We begin with a minibinder of 78 residues and its target, the chemotaxis protein CheW from Sporolactobacillus.

The target sequence: MTIDSEEYSGISVFVGAHEVGLLIKDIQEIIEPVSTFPVPVTDSSLEGLISLRGSVLPVIALKLILHASQSPFTNKDKKYVICAADSKIAALDVDAVGDTFTFDSNQLSDSNYDDQTGIITKQVELSGKTLQILNVSELIQLTSGLNKTTREAIGYSLTN

The starting design: MTLEEAYEELKKEYGVTSPKEQKAFRELVKELNEAIKEKRINYKGAVFILKHFVKQAKKYGEDFESALKYFIENLLYN

Modelled complex:
């Protein structure tokens, strides 16, 4: 038994039929979905804003970002995974939460997964599978850029 | 028409009466004017945003100011 405390942990989530991992260090909590309020002139991957204990944060439609296939899960299975990176916070809308997992540094490596978004940068070798790990920092940066692009295009859609 | 004048028309049309909501909307108008000056949005876009929030104000209650602050800081300025 190792007591090094350098073991790392995560939880898998399902986005459509795909399973991806989130590192526990990036997760603040997992909540039942709550109603969002819509905001204008933003990318469709921003579902809206929610209030959590007096703080406001965005809800990211991760299924849209990852171009996920049809989900085998029901709306009852959906969760918001509240994540934080680089002093920013967001709720990830996932179709279901899977199992926790642990790993050591030997099991973590750079990912060769090409999803065209740049938000999967690491993978973990687990018994029986390789699990792709979401880079929460890159995800939040991606969505910020998409929202900026949509806002900057508003003149075209409103001026004829 | 100024954005302030557009807000007054929208306020009347949608029945914005709460002093807290009116304070929050004056802040939004101020920040939208700054965004127009800085060319981050045009006038028609600013009116669209303003109308959106005026129509939705009653839904958000006490969190309205915090939601507007988030929008201004993270979605309007970026």

Every structure here was computed, and every verdict on binding came from a prediction of the interface, not a measurement.

The binder met CheW mainly through two helices. From helix 3, Phe48, Ile49, His52, Phe53 and Tyr60 lay along a nonpolar target loop running from Phe37 to Val41. Helix 4 touched that loop too, and reached the target's strand residues Leu49, Ser51, Val56 and Pro58. Near its C-terminus, the binder's backbone hydrogen-bonded to Arg151 on a target helix.

## L76Q

The first variant put a polar glutamine in place of binder Leu76, a helix 4 residue whose backbone hydrogen-bonded to target Arg151. Scoring placed L76Q below the starting design in predicted binding, so the start remained our baseline. The variant could not be positioned reliably on the target, which left no contacts to explain the result.

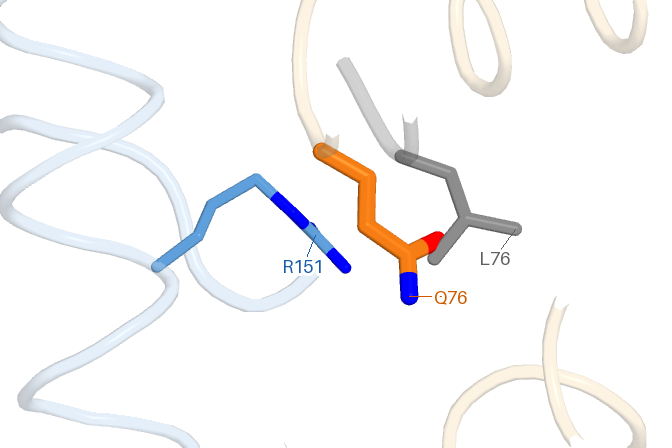
L76Q near target Arg151, with the old side chain in gray, the new one in orange and the target's residues in blue. These views use one predicted model apiece and draw its polar contacts as dashes; some don't hold up in repeat predictions, and the text doesn't count them.

## A67I and Y70W

Next came a pair in helix 4, where Ala67 touched target Phe37 and Tyr70 rested on target Leu49, Val56 and Pro58. Introducing A67I and Y70W greatly raised the predicted affinity, and both entered the baseline.

Ile67 now also reached target Leu49 and Val56, while Trp70 added target Leu46. Binder Phe71 and Leu75 gave up some packing, but the larger side chains probably covered this hydrophobic patch more fully. We cannot divide the credit between them.

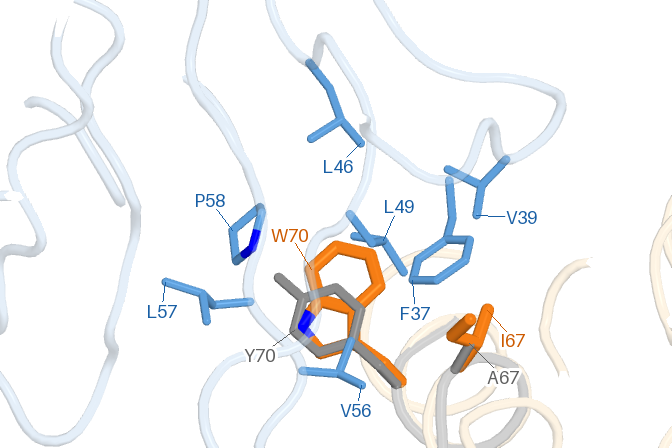
A67I and Y70W among target Phe37, Leu46, Leu49, Val56 and Pro58.

## N42S

N42S shortened a binder loop residue, Asn42, that lay against target Gly155 and hydrogen-bonded to its backbone. The predicted interaction suffered, and the baseline kept asparagine. Serine only grazed Gly155, perhaps being too short to make the bond, and the backbone of binder Arg40 also lost its hydrogen bond to target Arg151.

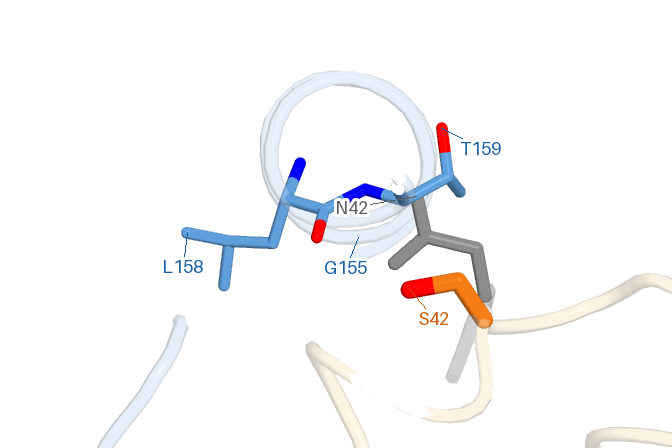
N42S beside target Gly155, Leu158 and Thr159.

## H52F

In helix 3, His52 lay across target Pro38, Val39 and Pro40 and hydrogen-bonded to the Pro38 backbone. The prediction classed H52F as affinity-enhancing, and it was carried forward.

Phenylalanine gave up the hydrogen bond but kept the same packing partners. Elsewhere, binder Asp63 gained contact with target Phe37, and binder Phe48 left target Pro40. A nonpolar ring against the prolines may have been worth more than a hydrogen bond that had to compete with water.

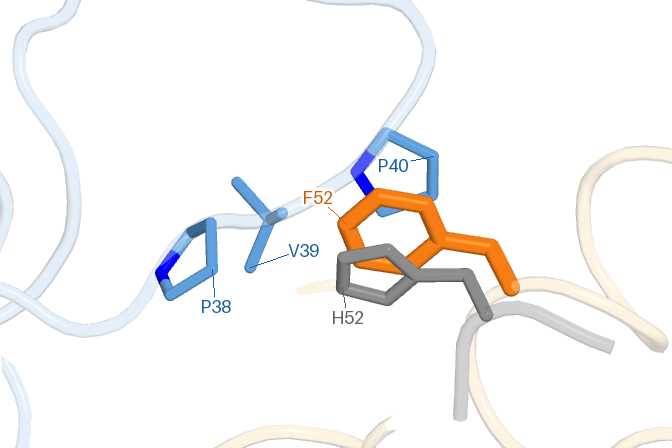
H52F against target Pro38, Val39 and Pro40.

## F52W and L76Q

F52W enlarged that same ring on target Pro38 to Pro40, while L76Q revisited the leucine whose backbone bonded to target Arg151. The pair scored far below the baseline in predicted binding and was dropped.

Trp52 touched the same loop residues, but the binder shifted and Gln76 had no lasting contact. Binder Ile49, Trp70 and Leu75 each lost packing, although binder Asn74 gained a hydrogen bond to target Arg151. Since L76Q had already fared worse alone, we cannot simply blame the tryptophan.

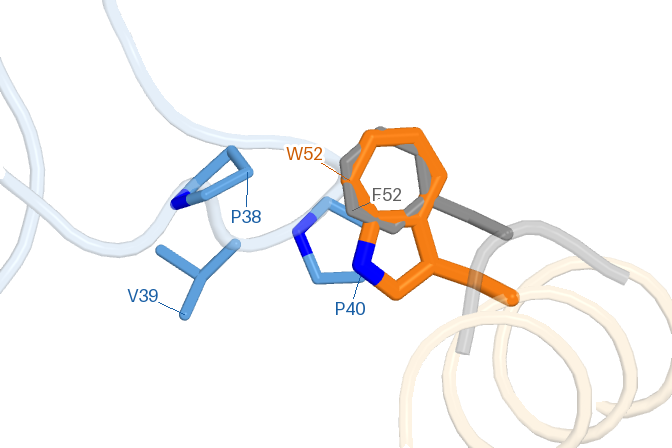
F52W beside target Pro38, Val39 and Pro40.

## D63R

Asp63, in helix 4, touched target Phe37 and hydrogen-bonded to target Ser51. Reversing its charge with D63R lowered the predicted affinity, so aspartate stayed. Arginine touched both residues without making the bond, suggesting that a short acceptor suited the serine hydroxyl better. At the binder's tail, Asn78 also lost its hydrogen bond to the backbone of target Ser144.

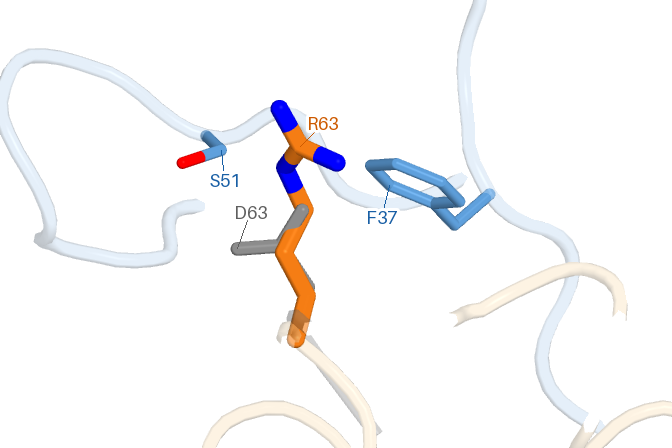
D63R with target Phe37 and Ser51.

## I41D and F52Q

Here two nonpolar binder residues became polar: Ile41, in a loop against target Arg151, and Phe52, on target Pro38 to Pro40. With I41D and F52Q, the modelled interaction suffered badly, and neither was kept.

Asp41 formed a salt bridge with Arg151, but Gln52 reached only Pro40. Binder Ile49 and Phe71 came off that proline, and the tail's bond to target Ser144 disappeared. The new charge pair apparently could not make up for the lost packing.

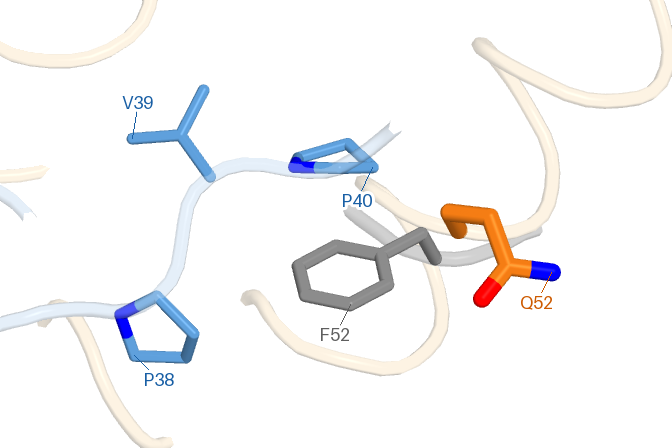
F52Q alongside target Pro38, Val39 and Pro40.

## K44R and F71L

Lys44 in helix 3 just brushed target Leu158, whereas Phe71 in helix 4 sat against target Pro40 and Val41. Together, K44R and F71L were predicted to be strongly affinity-reducing, and the baseline stood.

Arg44 found no stable partner, and Leu71 scarcely reached Pro40. Binder Leu75 gained packing against target Arg151, but binder Ile49 left Val41 and the tail lost its bond to target Ser144. Removing the aromatic ring was a plausible cause, though this variant did not isolate it.

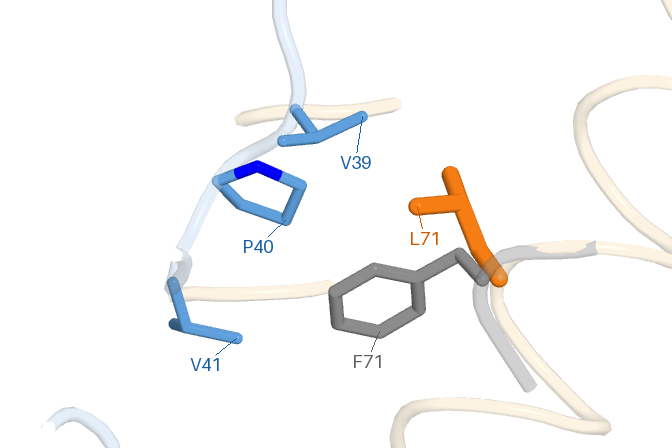
F71L near target Val39, Pro40 and Val41.

## Y60V

Tyr60 did two jobs from helix 3, leaning on target Phe37 and hydrogen-bonding to the backbone of target Pro38. The computed ranking put Y60V far below the baseline, so tyrosine remained.

Valine still touched Phe37, but had neither the reach nor the hydroxyl for the bond, which probably mattered. Binder Asp63, Ser66 and Asn78 lost contacts as well.

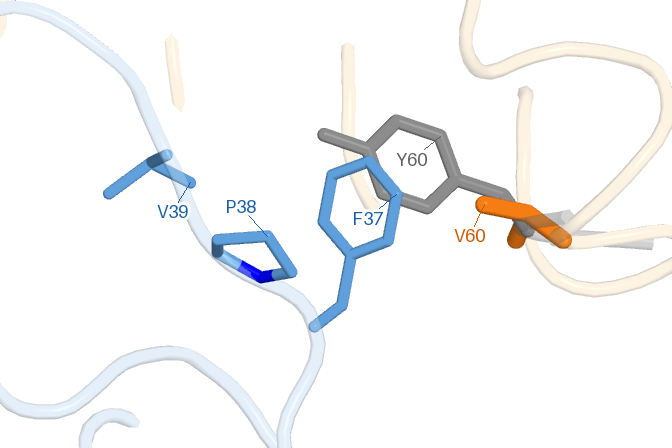
Y60V with target Phe37, Pro38 and Val39.

## I67M

Back in helix 4, Ile67 nestled among target Phe37, Leu49 and Val56. Introducing I67M sharply lowered the expected affinity, and it was not retained.

Notice that methionine touched more of the target, adding Ile50 and Ser51, and that binder Leu75 gained target Val39. Yet binder Asp63, Ser66 and Asn78 all lost contacts. The longer, more flexible chain may have unsettled its neighbours' fit.

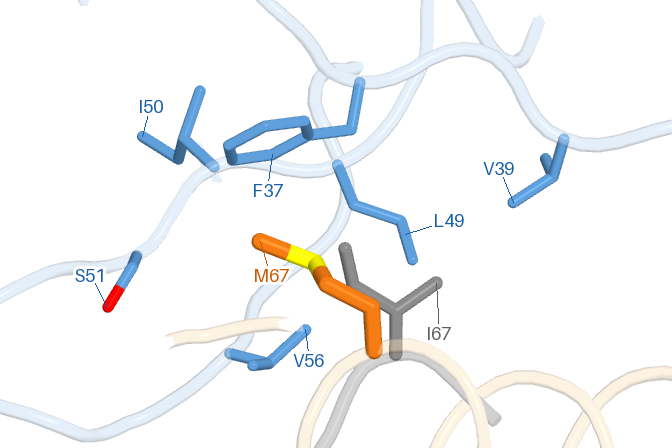
I67M among target Phe37, Leu49, Ile50, Ser51 and Val56.

## G45M and F53W

G45M and F53W both added bulk to helix 3, where Gly45 grazed target Leu158 and Phe53 rested on target Pro40. The predicted interaction suffered, and the pair was set aside.

Met45 reached target Val41, Ile154 and Leu158, and Trp53 added target Val39. Meanwhile, binder Ser66, Trp70 and Asn78 lost contacts, so the gains along helix 3 may have come at the expense of helix 4 and the tail.

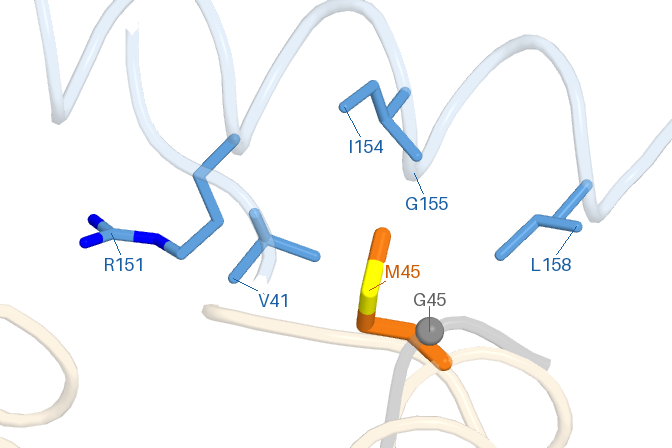
G45M near target Val41, Ile154 and Leu158.

## F53V

What about a smaller side chain in place of binder Phe53, the ring on target Pro40? F53V was classed as strongly affinity-reducing in the prediction, leaving the baseline unchanged.

Valine made no consistent contact, and the binder shifted. New contacts formed elsewhere, but binder Phe48 left target Val41, and binder Ile49 left both Pro40 and Val41. The ring seems to have helped seat helix 3 on the loop.

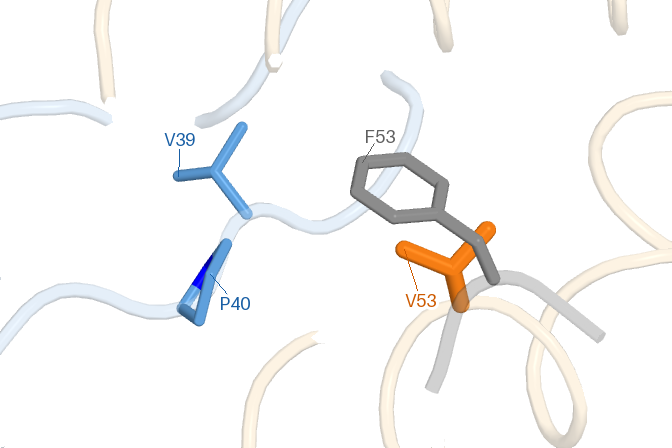
F53V beside target Val39 and Pro40.

## R40W and F52M

Binder Arg40, in a loop, lay against target Arg151 and bonded to it through the backbone, while binder Phe52 covered target Pro38 to Pro40. Scoring placed R40W with F52M far below the baseline in predicted binding, and neither went forward.

Trp40 traded Arg151 for target Lys148, Met52 held only Pro40, and the tail's bond to target Ser144 was lost. Either substitution could have been responsible.

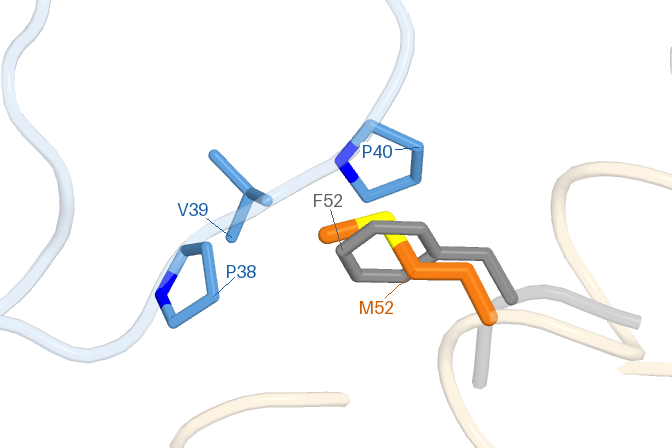
F52M against target Pro38, Val39 and Pro40.

## Q56V

Gln56, in helix 3, made only glancing contact with target Pro38. Introducing Q56V lowered the predicted affinity, so glutamine stayed. Valine had no steady partner, and the tail again lost its bond to target Ser144. So small a local change did not readily explain the result.

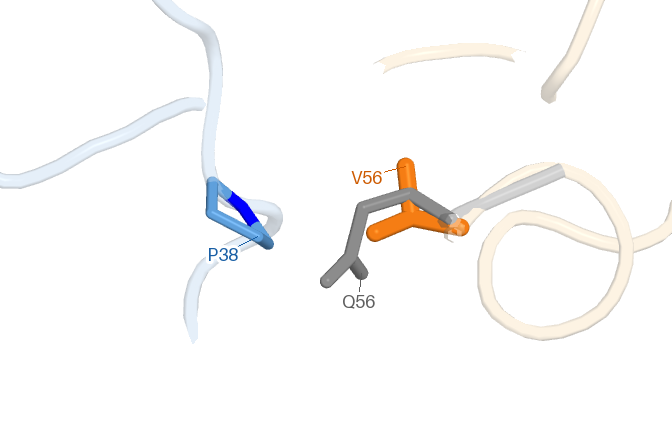
Q56V near target Pro38.

## R40K

R40K preserved the positive charge of binder Arg40, the loop residue against target Arg151. The predicted interaction was essentially unaffected, and the baseline kept arginine.

Lysine lost the packing against Arg151 but retained the backbone hydrogen bond, while binder Lys44 picked up target Thr159. The backbone bond may have mattered more here than the packing.

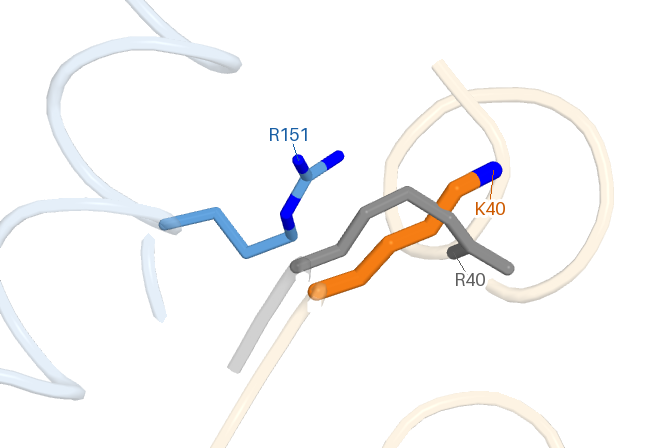
R40K beside target Arg151.

## S66W and I67L

These substitutions were neighbours in helix 4, where Ser66 touched target Val56 and Ile67 met target Phe37, Leu49 and Val56. S66W with I67L was computed to be strongly affinity-reducing and was discarded.

Trp66 only skimmed target Gly54 and Val56. Leu67 kept the isoleucine's partners, but binder Asp63, Trp70 and Asn78 lost contacts. The tryptophan's bulk, the leucine's different branching, or both may have disturbed the fit.

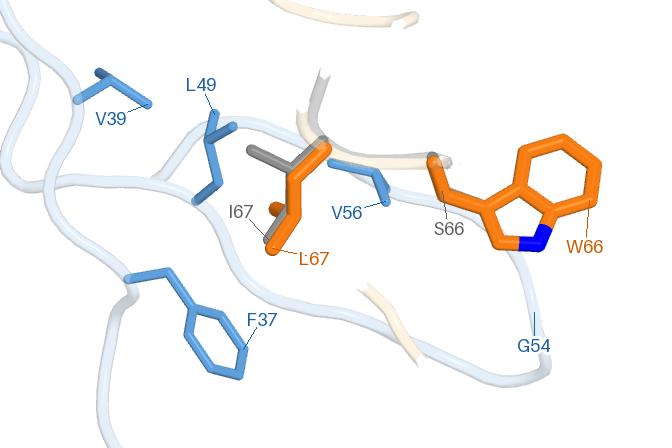
S66W and I67L with target Phe37, Leu49, Gly54 and Val56.

## L75I

Near the end of helix 4, Leu75 touched target Thr42 and Asn147, and its backbone hydrogen-bonded to target Arg151. L75I scored above the baseline in predicted binding and was adopted.

Isoleucine kept those contacts and also packed against Arg151, although binder Phe71 lost target Val41. Branching closer to the backbone probably offered the arginine a better surface to lie on.

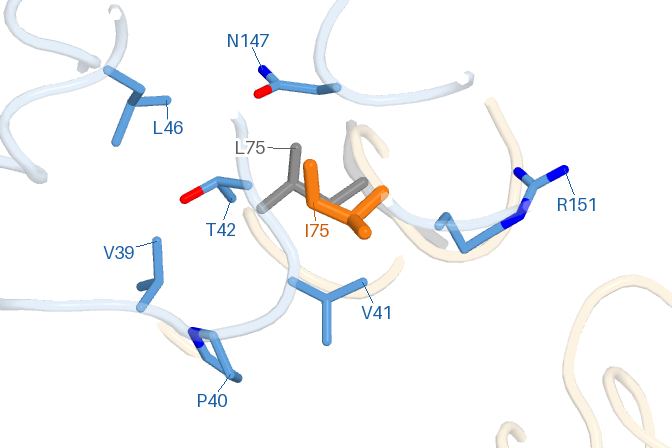
L75I among target Thr42, Asn147 and Arg151.

## F71M

In this baseline, Phe71 of helix 4 rested on target Pro40. Replacing the ring with a flexible chain, F71M, greatly lowered the predicted affinity, so phenylalanine stayed.

Methionine still touched Pro40, but binder Arg40 and Ile41 lost contacts with target Arg151, and binder Asn78 lost a hydrogen bond to target Ser144. The rigid ring may have supported the wider interface, though its own contacts did not show how.

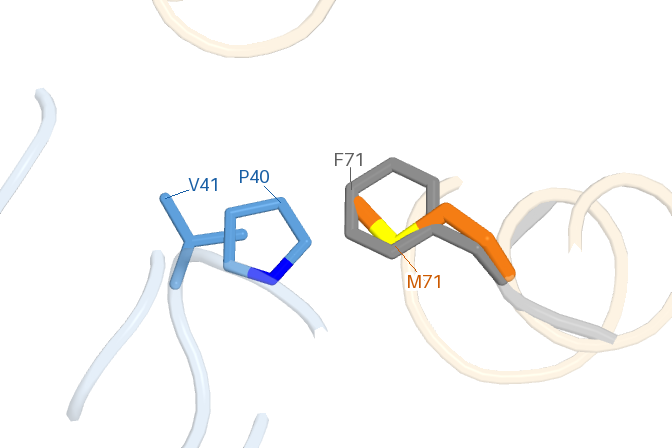
F71M beside target Pro40 and Val41.

## What CheW wanted from a binder

The best design overall carried H52F, A67I, Y70W and L75I. Its predicted binding was far better than at the start, and its interface was modelled with confidence.

Its sequence: MTLEEAYEELKKEYGVTSPKEQKAFRELVKELNEAIKEKRINYKGAVFILKFFVKQAKKYGEDFESILKWFIENILYN

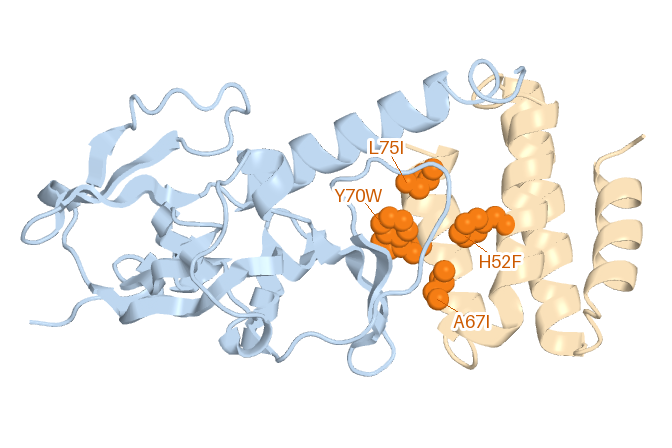
The whole final complex, with the target in pale blue, the binder in pale orange and the side chains that differ from the start as orange spheres.

Along the target loop from Phe37 to Val41, the predictions favored aromatic side chains: phenylalanine at binder positions 52, 53 and 71, and a hydrogen-bonding tyrosine at 60, with binder Phe48 and Ile49 packed alongside. Over the patch around target Leu49 and Val56, they favored isoleucine at 67 together with tryptophan at 70. Around target Arg151, they favored isoleucine at 75, amid backbone hydrogen bonds from binder positions 40, 75 and 78, with arginine and lysine serving about equally at 40. They also favored keeping the binder's hydrogen-bonding Asp63 and Asn42, along with Gln56 and Leu76.

The predictions argued against trading those aromatic rings for smaller or more flexible side chains, and against lengthening position 67 to methionine. Variants with extra bulk at 45 and 53, at 52 or at 66 also fared worse, though all carried paired substitutions. On the whole, the predictions favored close nonpolar packing that left the rest of the interface in place.